The binder covered a mostly helical surface of a bacterial UPF0033 domain-containing protein, where hydrophobic side chains lay among polar and charged ones. All binding effects and structures described here were computed, not measured.

Target sequence: MIEKTEQNKIEIDMRGQVCPACLLVAMDHMNKNRAPLQSGAARLCIKTDNREATNTIPITARNMGYSSKVEKKDNFYEICVGIIPPTGSHK

Starting design, a 93-residue minibinder: SRFIRERIRISPDGILDLYVQVDRVIVVVRLHPRRRTAEPRLNSNSRRARRILDVIARSLLRQWPTASPRRRRELAREGIAGLLPLAEWLLNQ

Folding the sequences together gives this model.
């Protein structure tokens, strides 16, 4: 059952965008995908090279009722919002 | 499906007024470039909506005082684009 229950990943590439565009696009997509994001059927993942977005998007998502996770990749940040299950990456 | 009204006003001294209405929800931001302050206003008691509005207003204020006239027009339209989804989110609560 666990391996058959997969969360759909909605990806948005915002690299090269300056603030406030990353936040605004994230909010628009959170509204448009409310049902699957609230149910946990999907998560919204945003790629950004803007460090400010790693603060503004999680704060906004939390206030909109979502959890979030920020991950630093090699040369960009990935910010995922929705119902994010706890992982072993918690320290 | 919803009533939407948007207004942008930039005064000669650079004060920005952004107004968004979606049905009964009204969201406003005023930016003062010389004082480097923002006056976000919301006709809702939602503390969460106010925190989101504060994030948007601070992001705009970071760029507004030093922005060129062309960049200011872009920021004003981006500000409207941020206030609109906030207003829509409030109506869906």
């Amino acid at each position: 059952m666990i391996e058959k229950t997969e969360q759909n990943k909605i990806e948005i590439d915002m690299r090269g965008q300056v603030c406030p565009a990353c936040l605004l696009v994230a909010m628009d997509h959170m509204n448009k995908n409310r049902a699957p994001l609230q149910s946990g059927a999907a998560r919204l993942c945003i790629k950004t090279d803007n460090r400010e977005a790693t603060n503004t998007i999680p704060i906004t998502a939390r206030n909109m009722g979502y959890s979030s996770k920020v991950e630093k990749k090699d040369n960009f940040y990935e910010i995922c919002v929705g119902i994010i299950p706890p992982t072993g990456s918690h320290k | 499906s919803r009533f939407i009204r948007e207004r942008i006003r930039i005064s000669p001294d650079g004060i920005l007024d952004l107004y968004v209405q979606v049905d009964r929800v009204i969201v406003v931001v005023r930016l003062h470039p010389r004082r480097r302050t923002a006056e976000p206003r919301l006709n809702s008691n939602s503390r969460r909506a106010r925190r989101i509005l504060d994030v948007i207003a601070r992001s705009l204020l970071r760029q507004w005082p030093t922005a060129s006239p062309r960049r200011r027009r872009e920021l004003a339209r981006e500000g409207i684009a941020g206030l609109l989804p906030l207003a829509e989110w409030l109506l869906n609560q």

In the starting model, the binder's first helix lay against target M27, E52, T56, T60 and N63 and reached the loop at C19. Its second helix met target C19, P20, M27, N31, R34 and M64. Each mutant was compared with the parent sequence, meaning the best design at that point.

I56→K was predicted to give a looser binder than the parent sequence. Binder I56, in the first helix, had packed on target M27, whereas the lysine made no lasting contact and the pose shifted. A charged side chain probably suited this hydrophobic spot poorly, and isoleucine was retained.

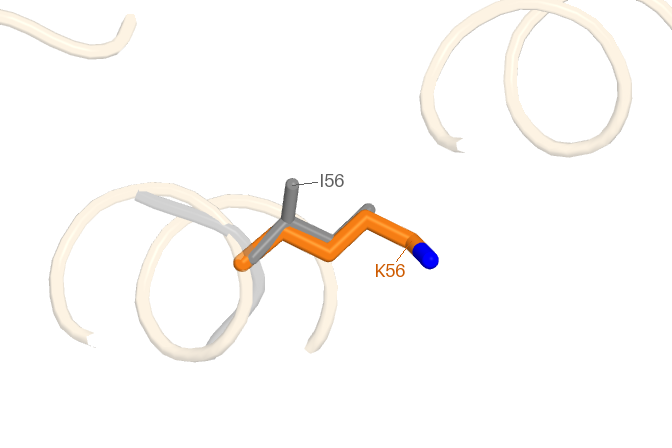
I56→K with the old binder overlaid on the new pose, the old side chain gray and the new one orange; target residues, blue in these close-ups, are too distant to appear. Each close-up shows one of several predicted models, with close polar atoms joined by dashes; some don't hold up in repeat predictions, and the text doesn't count them.

Edited by S59→Y, the binder was predicted to bind much less strongly. The serine, also in the first helix, had only grazed target P20 and E52, and with tyrosine no reliable pose emerged. The ring may have been too large for the space, and the edit was dropped.

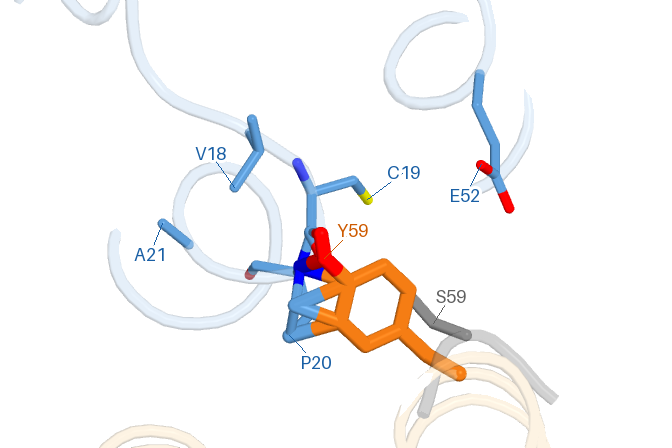
S59→Y with target V18, C19, P20, A21 and E52.

In the V27→M mutant, the binder's predicted hold on the target was stronger. Neither side chain at this position in the binder's third strand touched the target consistently, so the contacts did not explain the gain. The mutant became the parent sequence.

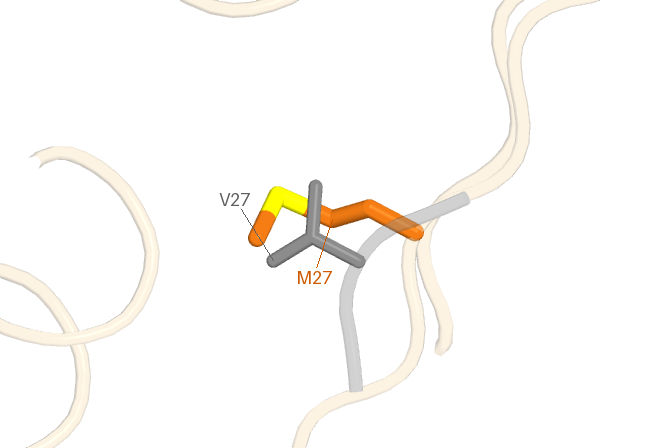
V27→M, with no target residue near enough to be shown.

The Q63→H mutant was classified as affinity-enhancing in the predictions. In the binder's first helix, the glutamine had hydrogen-bonded to the backbone of target C19, while the histidine bonded to target E52. Binder L75 and E78 also gained packing on target P20 and A21, respectively. Pairing an imidazole with the carboxylate may have seated the binder better, and the edit was carried forward.

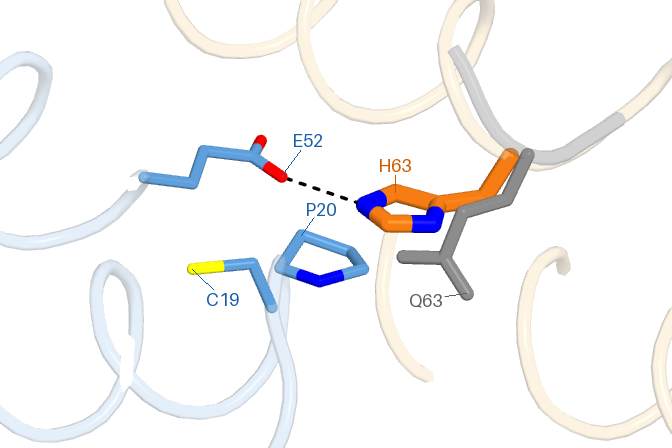
Q63→H with target C19, P20 and E52.

D13→S left predicted binding neither tighter nor looser. This binder loop position had no persistent contact with the target as either residue, consistent with its charge mattering little. The parent sequence was unchanged.

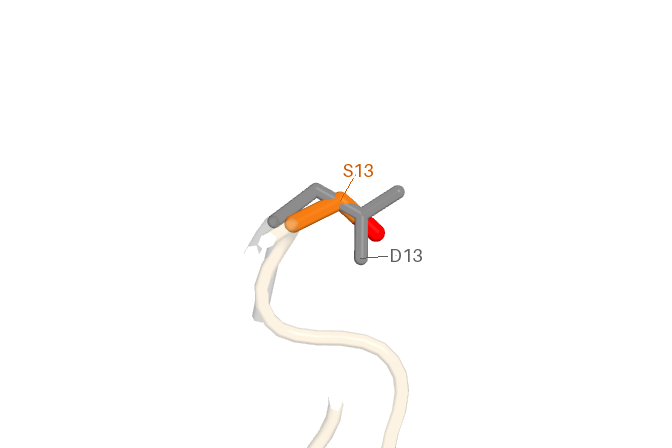
D13→S, with no target residue within drawing range.

With S59→R, the binder was expected to bind far less strongly. Binder S59 by now hydrogen-bonded to target E52, and although arginine could in principle pair with that glutamate, the mutant could not be placed with confidence. As with tyrosine, bulk was the probable obstacle, and serine stayed.

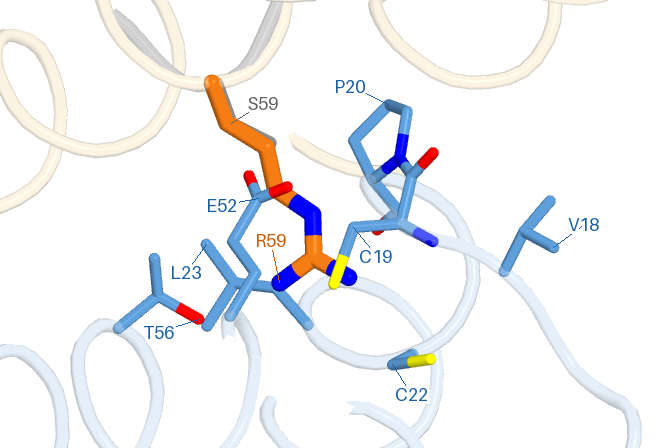
S59→R overlaid on the earlier design's pose, with nearby target residues including C19, P20, L23, E52 and T56.

In the S59→D mutant, the modelled hold on the target was weaker. The aspartate packed on target P20 instead of bonding to E52, and binder E78 and A81 lost their packing on target A21 and L24. A larger group, negatively charged and close to a glutamate, plausibly disturbed the fit. The edit was discarded.

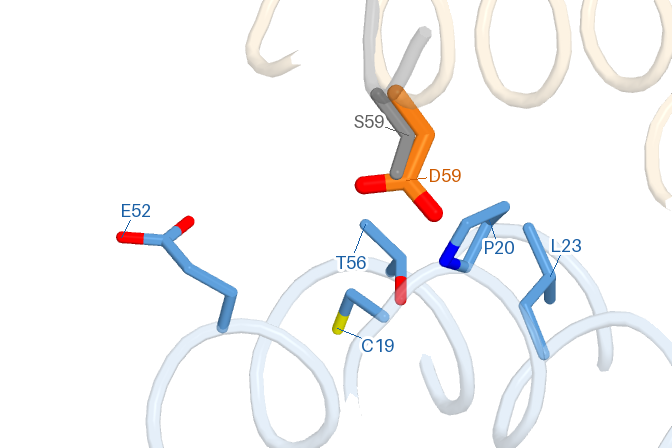
S59→D with target C19, P20, L23, E52 and T56.

The R51→S mutant was classed as neutral for predicted affinity and was not adopted. The arginine in the binder's first helix had packed on target N63, which the serine scarcely reached. That packing apparently contributed little.

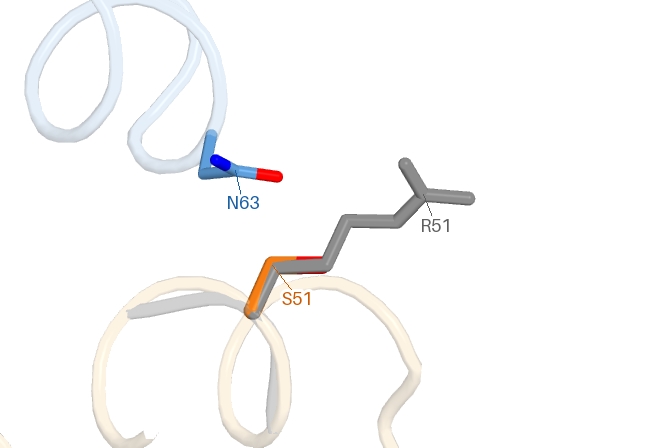
R51→S with target N63.

E88→A was predicted to make the binder no tighter and no looser. Both residues, in the binder's second helix, merely brushed target N31, suggesting that the carboxylate was dispensable. The parent sequence kept its glutamate.

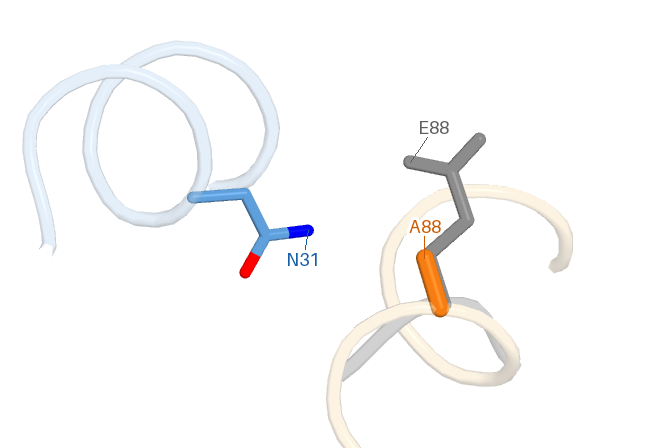
E88→A with target N31.

Edited by R71→K, the binder was predicted to bind about as strongly as before. The lysine, in the second helix, gave up the arginine's hydrogen bond to the target C19 backbone, and binder E78 came off target P20. Binder H63 gained a bond to that same backbone, which may have compensated. The edit was not kept.

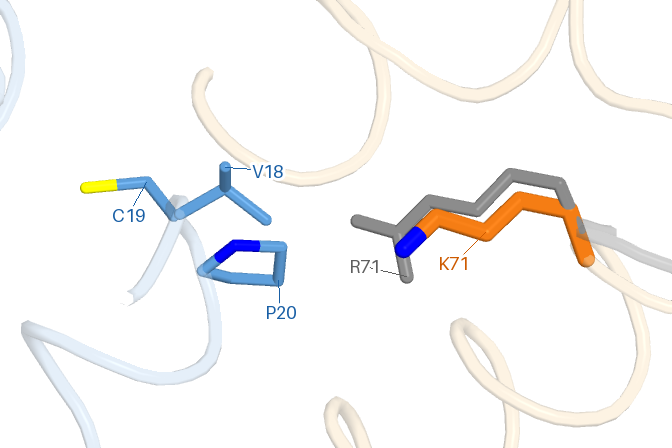
R71→K with target V18, C19 and P20.

In the Q93→Y mutant, the computed hold on the target was weaker. The binder's terminal glutamine had made no stable contact, while the tyrosine packed on target R34 and hydrogen-bonded to target Q38. These added contacts did not account for the decline, and glutamine was retained.

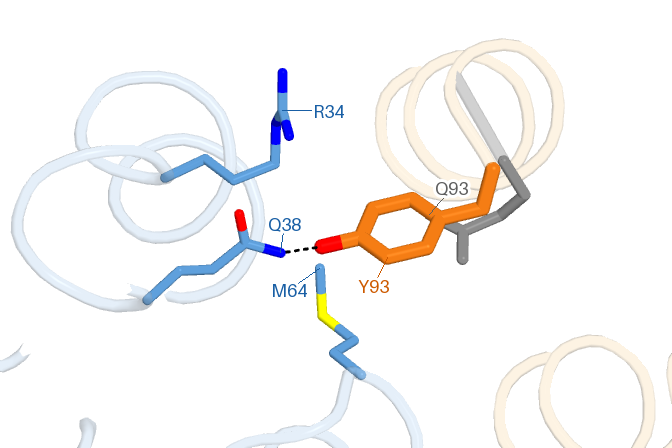
Q93→Y with target R34, Q38 and M64.

The S59→T mutant fell into the affinity-reducing class in the predictions. Despite its hydroxyl, threonine packed on target P20 in place of the bond to E52, and binder E78 and A81 again lost target A21 and L24. Even one extra methyl group seemed to crowd this position, so the edit was rejected.

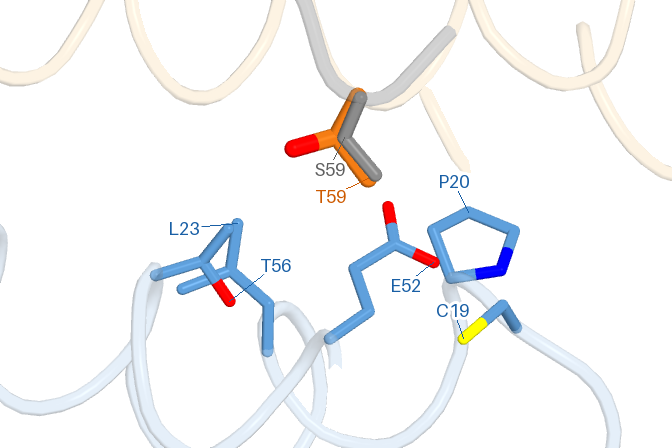
S59→T with target C19, P20, L23, E52 and T56.

E88→G loosened modelled binding relative to the parent sequence, which was retained. The faint contact with target N31 disappeared. Because alanine had been tolerated here, the cost probably came from glycine's flexibility in the binder's helix rather than from the missing charge.

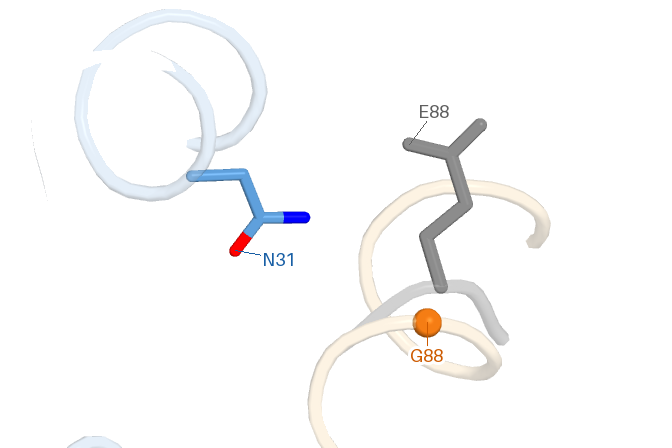
E88→G with target N31.

With P85→L, the binder was predicted to bind more strongly. The proline in its second helix had packed on target M27; the leucine packed on L24, M27 and D28 and kept the backbone hydrogen bond to target N31. Binder I52 moved from target M27 to M64, binder H63 gained a bond to the target C19 backbone, and binder E88 settled on target N31, while binder E78 and A81 released target A21 and L24. Leucine probably covered the hydrophobic patch more fully and may also have regularized the helix. This mutant became the parent sequence.

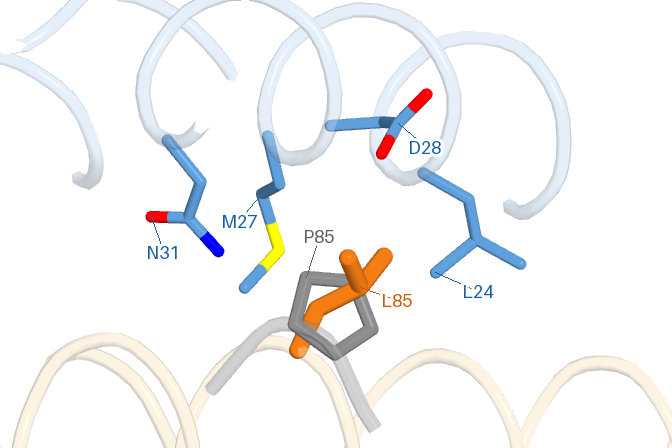
P85→L with target L24, M27, D28 and N31.

In the S59→A mutant, the predicted hold was essentially unchanged. Alanine only skimmed target P20 and E52, and both the serine's bond to E52 and binder H63's bond to the target C19 backbone were lost. Small size therefore appeared to matter more here than the hydroxyl. Serine remained in the parent sequence.

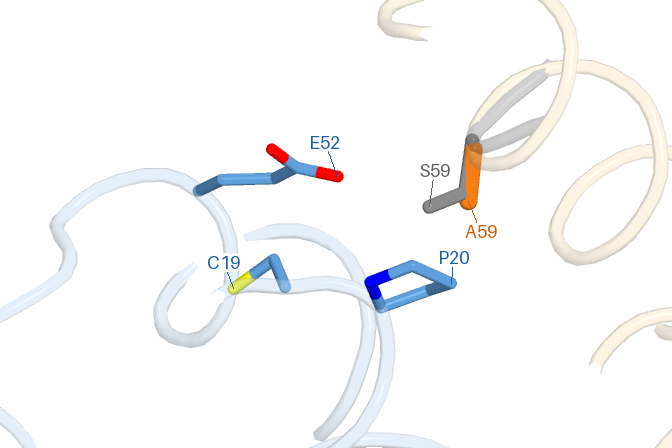
S59→A with target C19, P20 and E52.

The L75→I mutant was classified as affinity-neutral by computation and was set aside. In the binder's second helix, isoleucine lost the leucine's packing on target P20, and binder E78 shifted from P20 to target A21. Binder L60 and H63 packed on P20 instead, perhaps offsetting the loss.

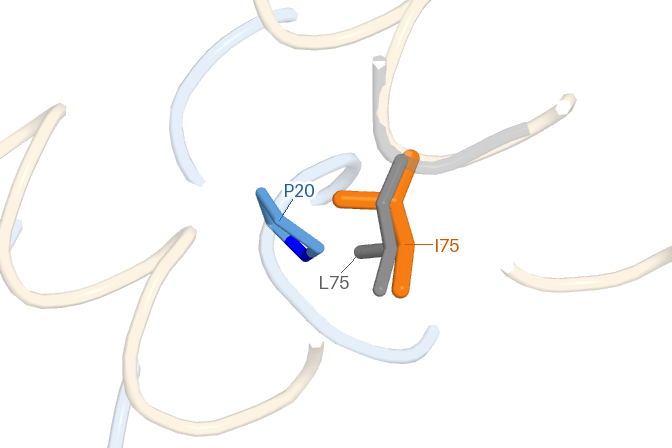
L75→I with target P20.

L60→M was expected to make binding neither tighter nor looser. The leucine in the binder's first helix had been in marginal contact with target P20, and the methionine made no sustained contact, while binder E78 gained packing on target A21. Little seemed to depend on this exchange of hydrophobic residues, and it was not carried forward.

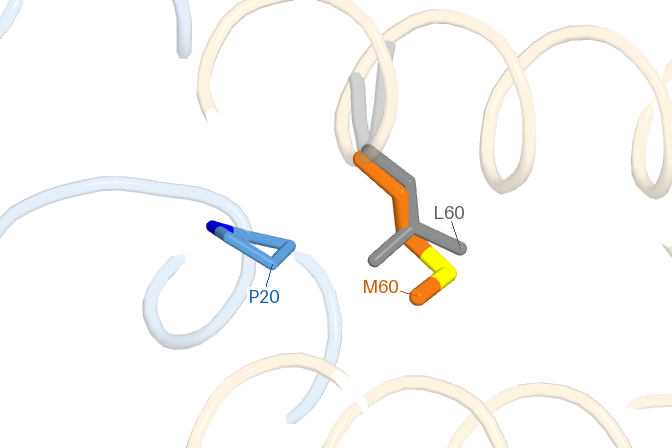
L60→M with target P20.

The best design overall carried V27→M/Q63→H/P85→L. It was predicted to bind far better than the starting design, and its interface was modelled with confidence.

Final design: SRFIRERIRISPDGILDLYVQVDRVIMVVRLHPRRRTAEPRLNSNSRRARRILDVIARSLLRHWPTASPRRRRELAREGIAGLLLLAEWLLNQ

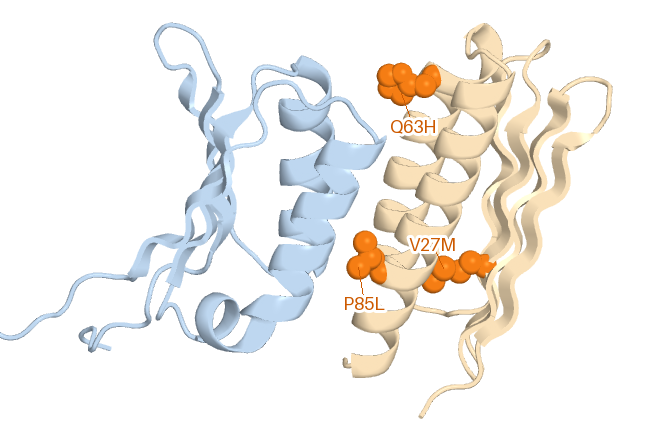
The final complex, with the target pale blue, the binder pale orange and the side chains that differ from the start as orange spheres.

The predictions favored hydrophobic coverage of target L24 and M27, with leucine at binder position 85 spanning both and isoleucine at 56 on M27. Binder I52, V55 and W89 extended the packing across target T56, I59, T60, N63 and M64, although these positions were not varied. Near target C19 and E52, the models favored polar partners: binder H63 hydrogen-bonded to both, and the unedited binder R62 formed a salt bridge with E52. Binder position 59 called for a small residue, serine or alanine. Methionine was preferred at binder position 27 for reasons the contacts did not reveal, while positions 13, 51, 60, 71 and 75 tolerated the substitutions tried.

The predictions argued against lysine at binder position 56, glycine in the helix at 88, tyrosine at 93 despite its added contacts, and above all residues larger than serine at 59, where the bulkiest were the most damaging.